# Side-chain changes in a minibinder against a Bradyrhizobium methyltransferase

The binder covers a patch of a class I SAM-dependent methyltransferase from Bradyrhizobium where a long loop runs beside a helix. The loop offers hydrophobic side chains and exposed backbone for hydrogen bonding, while the helix presents a row of aromatic rings.

Target sequence: MKPELEAVYQSIFDRDLAGLGIPNTFYPLGGAANYSFLYLILRAAQEHEIRSIVELGAGQTTLLLDALRRKHVIKTDAIVTMENDRFWASHIGGKVTHEIKCVPLRATRTADLQYSGYDLTNVDLPSKIDLLLIDGPVGWGSPDLTFARLGALPILDHLNTDEGFLIVVDDAEREGEKALVANISSTLQGRGVSFHQGQVTALKRQVVFASGNMSAAAFY

Starting binder, 67 residues: GEEEKKKLLEIAEKLFEKKLETVPPEKKEDAVRLFEKFAQEVLHNPGYISEEYLELLFNRFFNQFLN

Co-folded model of the target and the binder:
């Protein structure tokens, strides 16, 4: 980790918020989204036309997306935010203008793993996803949560592979997220999808998969 | 490490005890559950946070979600 870079991302993020007239109500404490993650989203939204968003895990990134919509930096209403904690989903939902979908976790078994990931059975996903934020479920508290974010893999079928997409994986230094990153890479390669993989490291690590018109985000 | 996280949690608990004195009775259950969320963020903090910065983040969190 490079914790000394957190202050650099904080400085950039604070200046960009001020330039957009967005009040600094953010609380980037440890397990929440840190400044490098908020920076990635803000820069991507400023530099690209994002027409559809899927967000796994509600929190600070949800508040940022809403603030950017209110300022017309993000102009789409096609936003799906999933959260498994009913209390948290209700409280974030009261603060933002888009729907927070309370999506329970379901036990899933692959060949080598058991984990509890979002139950996508009744979730209507966009047919073309420009931005996929993987920041939930939490990855601590029990063994079935370590690999919980592997439940995001079916969502890859909905990426905007025709024009371009951006995937951001938060907490990419953790064992379960390392496995997710490897599975995303192998899935995209196996489908013949052209992409760039990048990373940003500060207090935490984000891994980015960027394609087509969003490819510059891999090099931020 | 572990000792630093314990100290930060103790500070957060003191902040919450004072905050709770001003919370209307009908919001006290929500406030407790919100503090549980905040405390998890403190426990999983990967770096150092000063007491002053922790108090700033505490106030931002509760002003955001308990109003």
């Amino acid at each position: 980790m490079k914790p000394e870079l957190e202050a650099v991302y904080q400085s950039i993020f604070d200046r960009d918020l001020a330039g957009l007239g967005i009040p600094n109500t953010f609380y980037p404490l440890g397990g929440a989204a840190n400044y490098s993650f908020l920076y990635l989203i803000l820069r991507a939204a400023q530099e690209h036309e994002i027409r559809s968003i899927v967000e796994l895990g509600a929190g600070q990134t949800t508040l940022l997306l809403d603030a950017l919509r209110r300022k017309h930096v993000i102009k789409t209403d096609a936003i799906v935010t999933m959260e498994n904690d009913r209390f948290w989903a209700s409280h974030i939902g009261g603060k933002v203008t888009h729907e927070i979908k309370c999506v329970p976790l379901r036990a899933t078994r692959t060949a080598d793993l058991q984990y509890s990931g979002y139950d996508l059975t009744n979730v209507d996903l966009p047919s073309k996803i420009d931005l996929l934020l993987i920041d939930g479920p939490v990855g601590w508290g029990s063994p079935d949560l370590t690999f919980a974010r592997l439940g995001a893999l079916p969502i890859l079928d909905h990426l905007n592979t025709d024009e371009g997409f951006l995937i951001v994986v938060d907490d990419a230094e953790r064992e379960g997220e390392k496995a997710l990153v490897a599975n995303i890479s192998s899935t995209l390669q196996g489908r013949g999808v052209s992409f760039h993989q990048g990373q940003v490291t500060a207090l935490k690590r984000q891994v980015v998969f960027a394609s087509g018109n969003m490819s510059a985000a891999a090099f931020y | 490490g572990e000792e630093e996280k314990k100290k930060l949690l103790e500070i957060a608990e003191k902040l919450f005890e004072k905050k709770l004195e001003t919370v209307p009775p009908e919001k006290k259950e929500d406030a407790v559950r919100l503090f549980e969320k905040f405390a998890q963020e403190v426990l999983h903090n990967p770096g150092y946070i000063s007491e002053e910065y922790l108090e700033l983040l505490f106030n931002r969190f509760f002003n955001q979600f308990l109003n």

The target's loop spans Asn24 to Ala32, and its helix carries Phe87, Trp88, His91, Ile92 and Lys95. The binder meets them with its second and third helices and their connecting loop. All structures and binding changes described here are computational predictions, not experimental observations. Each variant is made from, and compared with, the best design so far, called the template.

## Phe61Leu

Phe61, in the binder's third helix, rests against the target's Tyr27 and Trp88. With leucine here, the modelled interface deteriorates sharply, and no reliable binding pose emerges. Leucine is still hydrophobic, but probably lacks the broad, flat face needed to bridge the two target rings.

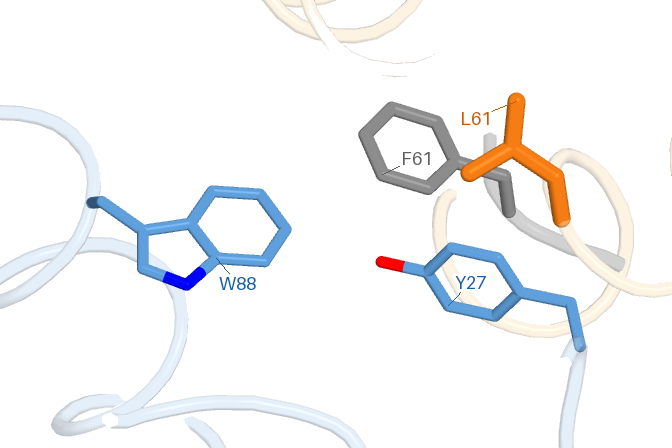
Phe61Leu beside target Tyr27 and Trp88, with the old side chain gray, the new one orange and target residues blue. Dashes in these pictures mark polar contacts in a single prediction; the text goes by what most predictions agree on, which may be fewer bonds.

## Pro46Arg

In the binder's connecting loop, Pro46 touches the target's Gly30 and Leu203. Changing it to arginine makes the modelled interface much worse, and the binder can no longer be placed with confidence. Proline may hold the loop in shape, or a long, charged side chain may fit poorly here.

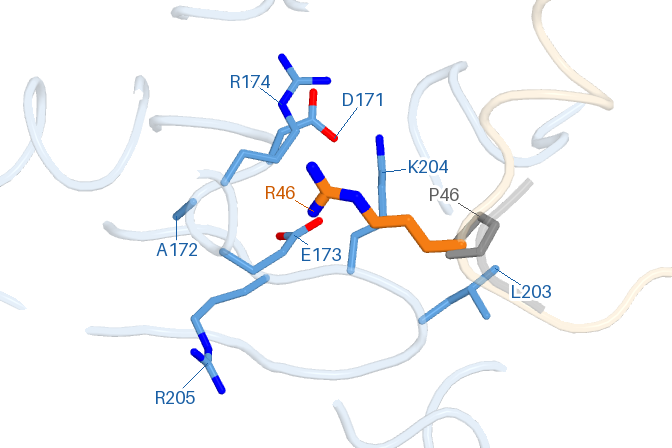
Pro46Arg laid onto the template's pose, with target residues Asp171 to Arg174 and Leu203 to Arg205.

## Gln64Ile

Gln64, late in the binder's third helix, hydrogen bonds to the target's Thr25, touches Leu63 and makes a backbone hydrogen bond to Lys95. With isoleucine, the modelled interface improves, and this variant becomes the template.

Ile64 keeps the Leu63 contact and the backbone bond, and trades the Thr25 hydrogen bond for packing against Thr25 and Tyr27. This corner of the target seems to suit a nonpolar side chain. An exposed hydrogen bond can be cheap to lose, because water offers a substitute.

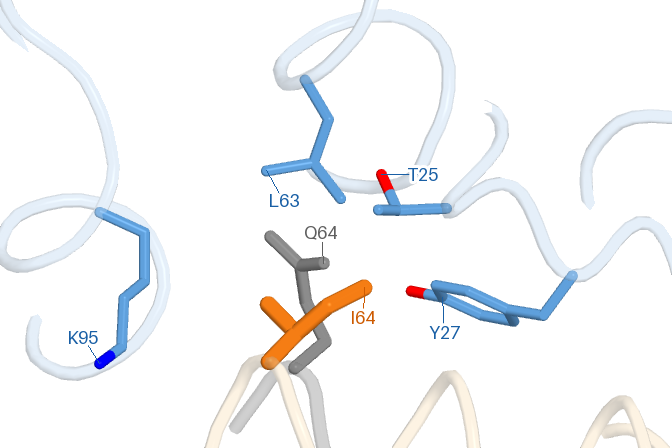
Gln64Ile among target Thr25, Tyr27, Leu63 and Lys95.

## Leu57Val

The binder's Leu57, also in the third helix, lies against the target's Tyr27, Pro28 and Leu29. Shortening it to valine improves the modelled interface, so the template now carries both Ile64 and Val57.

Valine keeps Tyr27 and Leu29 but lets go of Pro28. Meanwhile, binder Tyr53 gains a hydrogen bond to the Pro28 backbone, and binder Phe65 reaches the target's His91. The smaller residue may let its neighbors settle more closely onto the target.

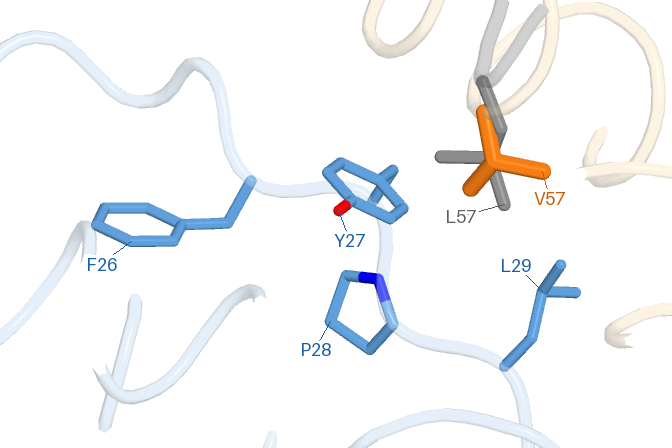
Leu57Val beside target Phe26, Tyr27, Pro28 and Leu29.

## Phe61Leu alongside Val57 and Ile64

In the updated template, binder Phe61 still contacts the target's Tyr27 and Trp88, and it is again changed to leucine. The modelled interface deteriorates severely, leaving no trustworthy pose. The two nearby changes apparently do nothing to relieve the need for this ring.

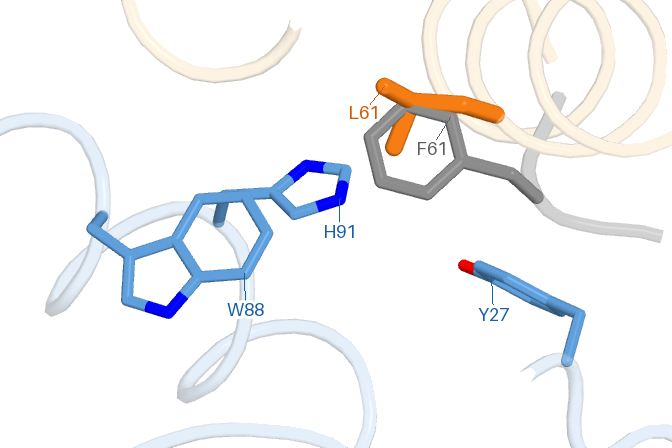
Phe61Leu with target Tyr27, Trp88 and His91.

## Arg60Met

Arg60, in the template's third helix, hydrogen bonds to the target backbone at Asn24 and Phe26 and lies against Asn24 and Thr25. Methionine brings a large deterioration in the modelled interface.

Met60 touches only Thr25. Binder Phe65 gains contacts with the target's Leu63 and His91, but others disappear, including a hydrogen bond from binder Asp30 to His91. The likely cost is the loss of arginine's guanidinium group, which donates hydrogen bonds to backbone carbonyls as methionine's side chain cannot.

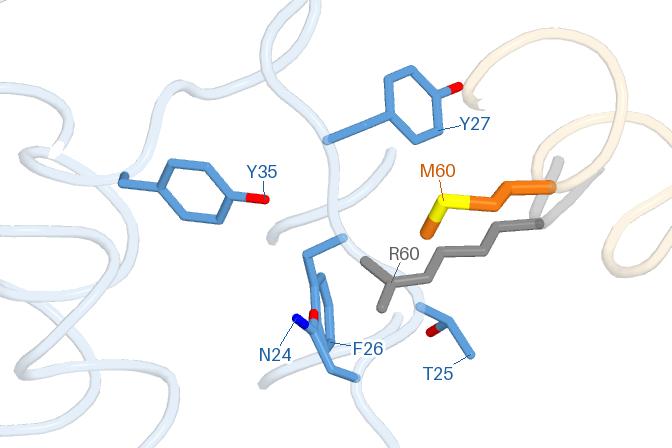
Arg60Met near target Asn24 to Tyr27 and Tyr35.

## Ile49Tyr

Ile49, in the binder's connecting loop, sits against the target's Leu29. When it becomes tyrosine, the modelled interface deteriorates markedly.

Tyr49 contacts the target's Gly30 instead. Binder Tyr48 comes against Gly30 and Gly31, while binder Pro46 loses both Gly30 and Leu203. The bulky ring appears to rearrange the connecting loop into a poorer fit.

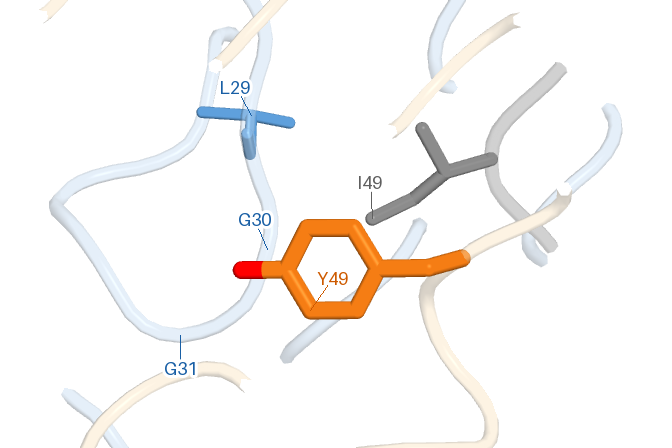
Ile49Tyr beside target Leu29, Gly30 and Gly31.

## Asp30Glu

In the binder's second helix, Asp30 touches the target's Phe87 and hydrogen bonds to His91. Lengthening it to glutamate causes the modelled interface to deteriorate. Glu30 keeps the hydrogen bond and leans on His91, but leaves Phe87. Since the charge is unchanged, the extra length is the probable cause.

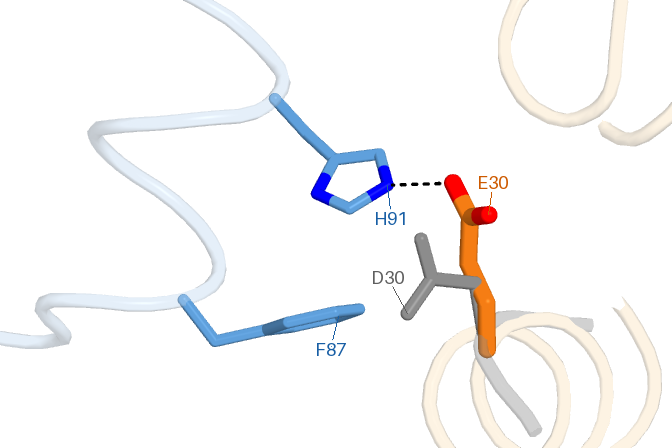
Asp30Glu with target Phe87 and His91.

## Phe65Arg

Phe65, at the end of the binder's third helix, nestles among the target's Tyr27, Trp88, His91, Ile92 and Lys95. With arginine in its place, the modelled interface deteriorates steeply, and the prediction finds no dependable pose. Putting a positive charge into a largely nonpolar hollow, next to a lysine, is presumably costly.

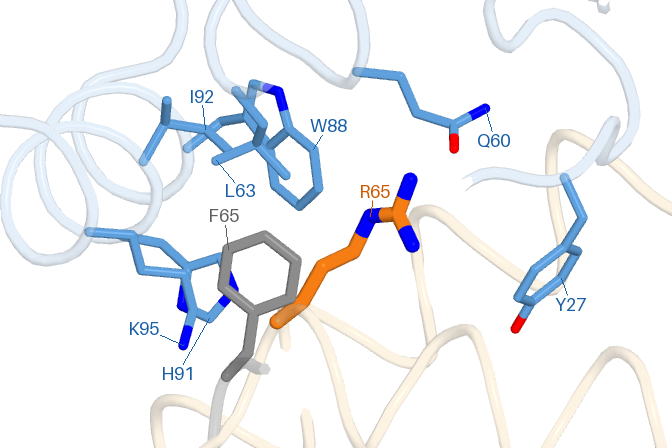
Phe65Arg amid target residues including Tyr27, Trp88, His91, Ile92 and Lys95.

## Arg33Asp

The binder's Arg33, in the second helix, lies against the target's Phe87. Aspartate leaves the modelled interface far worse and the binder's position uncertain. Arginine can spread its long chain and flat cationic tip over an aromatic ring, which a short, negative residue cannot do. Length and charge change together here, so either could be responsible.

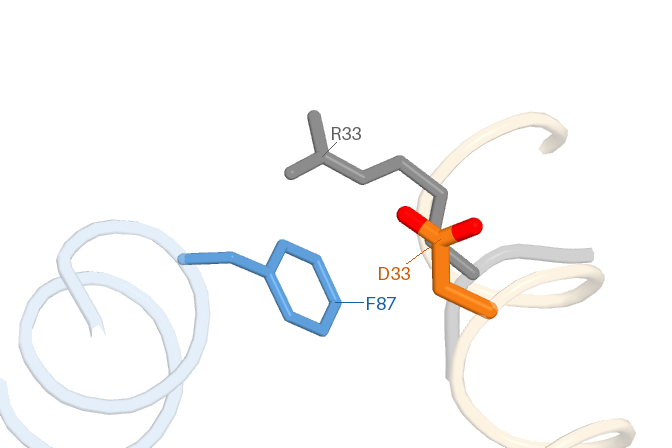
Arg33Asp beside target Phe87.

## Arg60Phe

This variant puts phenylalanine in place of binder Arg60, the partner of the target's Asn24 and Phe26 backbone. The modelled interface deteriorates greatly. The ring only grazes the target's Tyr27, and binder Asp30 again loses its bond to His91. As with methionine, nonpolar bulk seems a poor exchange for hydrogen bonds to the backbone.

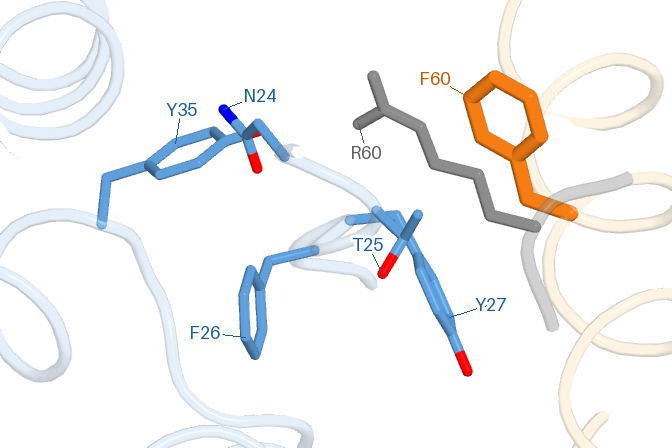
Arg60Phe near target Asn24 to Tyr27 and Tyr35.

## Phe61Pro

Here proline replaces binder Phe61, which spans the target's Tyr27 and Trp88. A severe deterioration of the modelled interface follows, with no convincing pose. The ring is lost, as it is with leucine, and proline may also distort the helix because it has no backbone amide hydrogen.

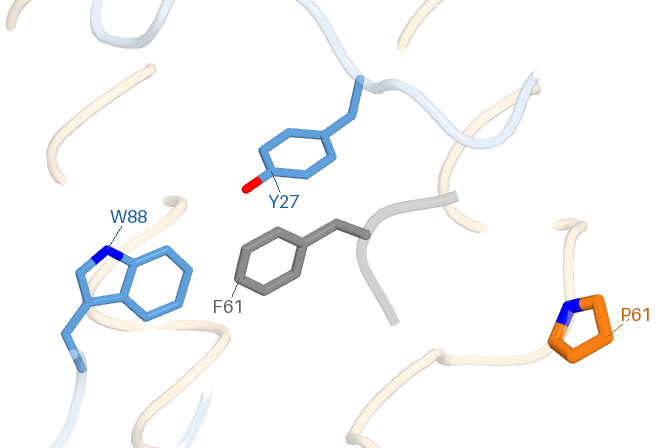
Phe61Pro laid onto the template's pose, with target Tyr27 and Trp88.

## Asp30Tyr

Binder Asp30, which meets the target's Phe87 and His91, now becomes tyrosine. The modelled interface deteriorates. Yet Tyr30 touches both residues and still hydrogen bonds to His91, so the contacts do not explain the result. Taken with glutamate, it suggests that a short side chain fits this position better.

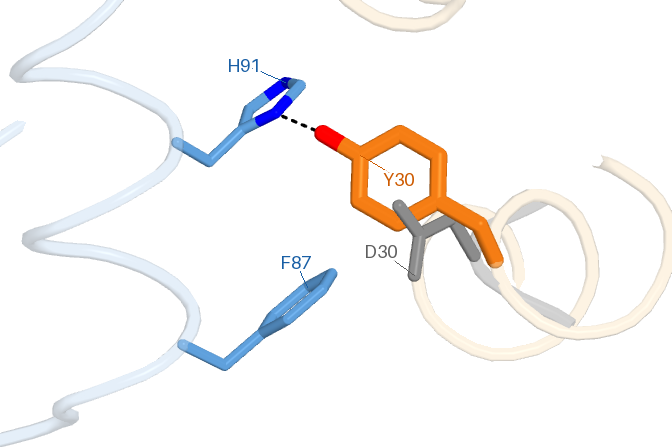
Asp30Tyr with target Phe87 and His91.

## Arg60Leu

Leucine takes the place of binder Arg60, which reaches along the target loop from Asn24 to Phe26. The modelled interface becomes much poorer. Leu60 makes no lasting contact with the target, and binder Ile64 and Phe65 both lose the target's Tyr27. Methionine, phenylalanine and leucine differ in shape but fare alike, which points to arginine's polar tip as the missing feature.

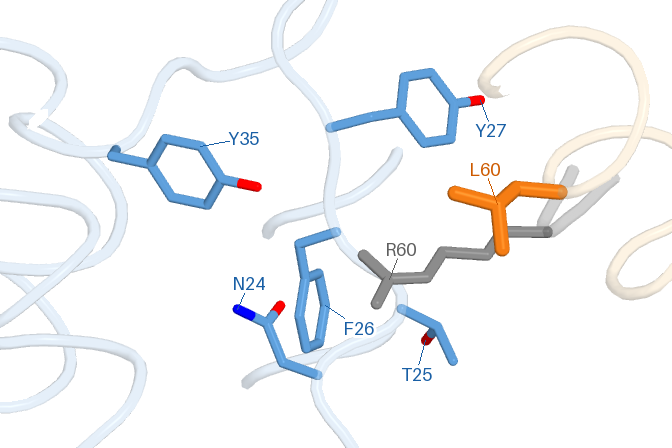
Arg60Leu near target Asn24 to Tyr27 and Tyr35.

## Tyr53Met

Tyr53, in the binder's third helix, hydrogen bonds to the target's Tyr35 and the backbone of Pro28. On changing it to methionine, the modelled interface deteriorates sharply. Met53 touches the target's Tyr27 but makes neither bond, and binder Asp30, Glu41 and Pro46 also lose contacts. The tyrosine hydroxyl probably helps to align the binder on the target loop.

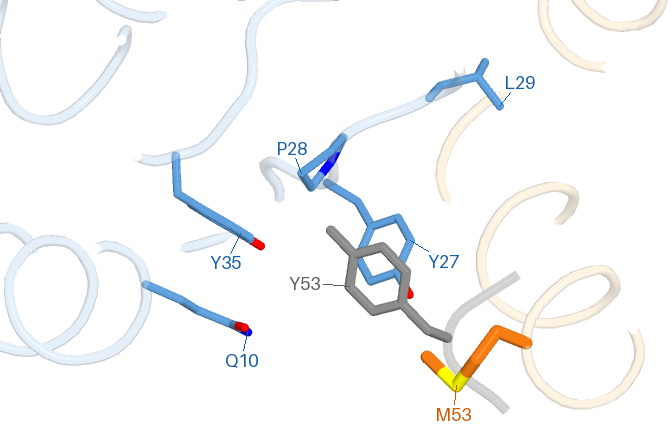
Tyr53Met with target Gln10, Tyr27, Pro28, Leu29 and Tyr35.

## The design with Leu57Val and Gln64Ile

The best design carries Leu57Val and Gln64Ile. Its modelled interface is greatly improved over the start and is predicted with confidence.

Final sequence: GEEEKKKLLEIAEKLFEKKLETVPPEKKEDAVRLFEKFAQEVLHNPGYISEEYLELVFNRFFNIFLN

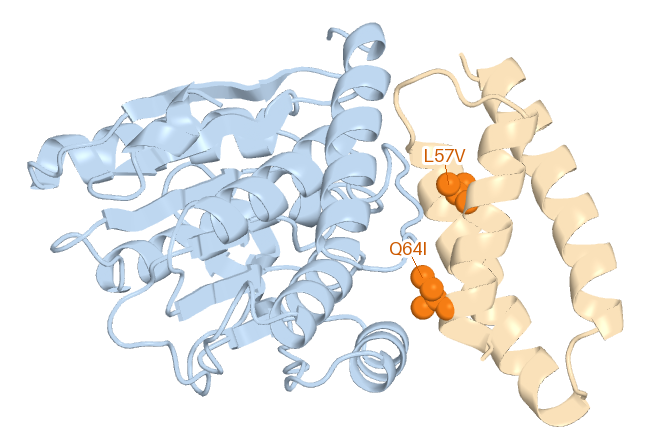
The final complex, with the target pale blue, the binder pale orange and the changed side chains, Val57 and Ile64, as orange spheres.

## What this target wants from a binder

The predictions favor a hydrophobic center around the target's Tyr27, Leu29 and Trp88. The binder supplies it with phenylalanines at 61 and 65, isoleucine at 64 and a compact valine at 57. Beside that center, they favor hydrogen-bond donors that reach the target loop's backbone, namely binder Arg60 and Tyr53.

Against the target's Phe87 and His91, the preferred binder residues are a short Asp30 and a long Arg33. In the connecting loop, Pro46 and Ile49 fare better than their larger replacements. Binder Glu41 and Asn45 also hydrogen bond to the target backbone, though no variant tests them.

The predictions argue against shrinking the ring at 61 or putting proline there, placing arginine at 46 or 65, making 33 acidic, and enlarging 30 or 49. Trading a hydrogen bond for nonpolar packing is favored at 64, but not at 53 or 60, where the side chains bond to the target's exposed backbone.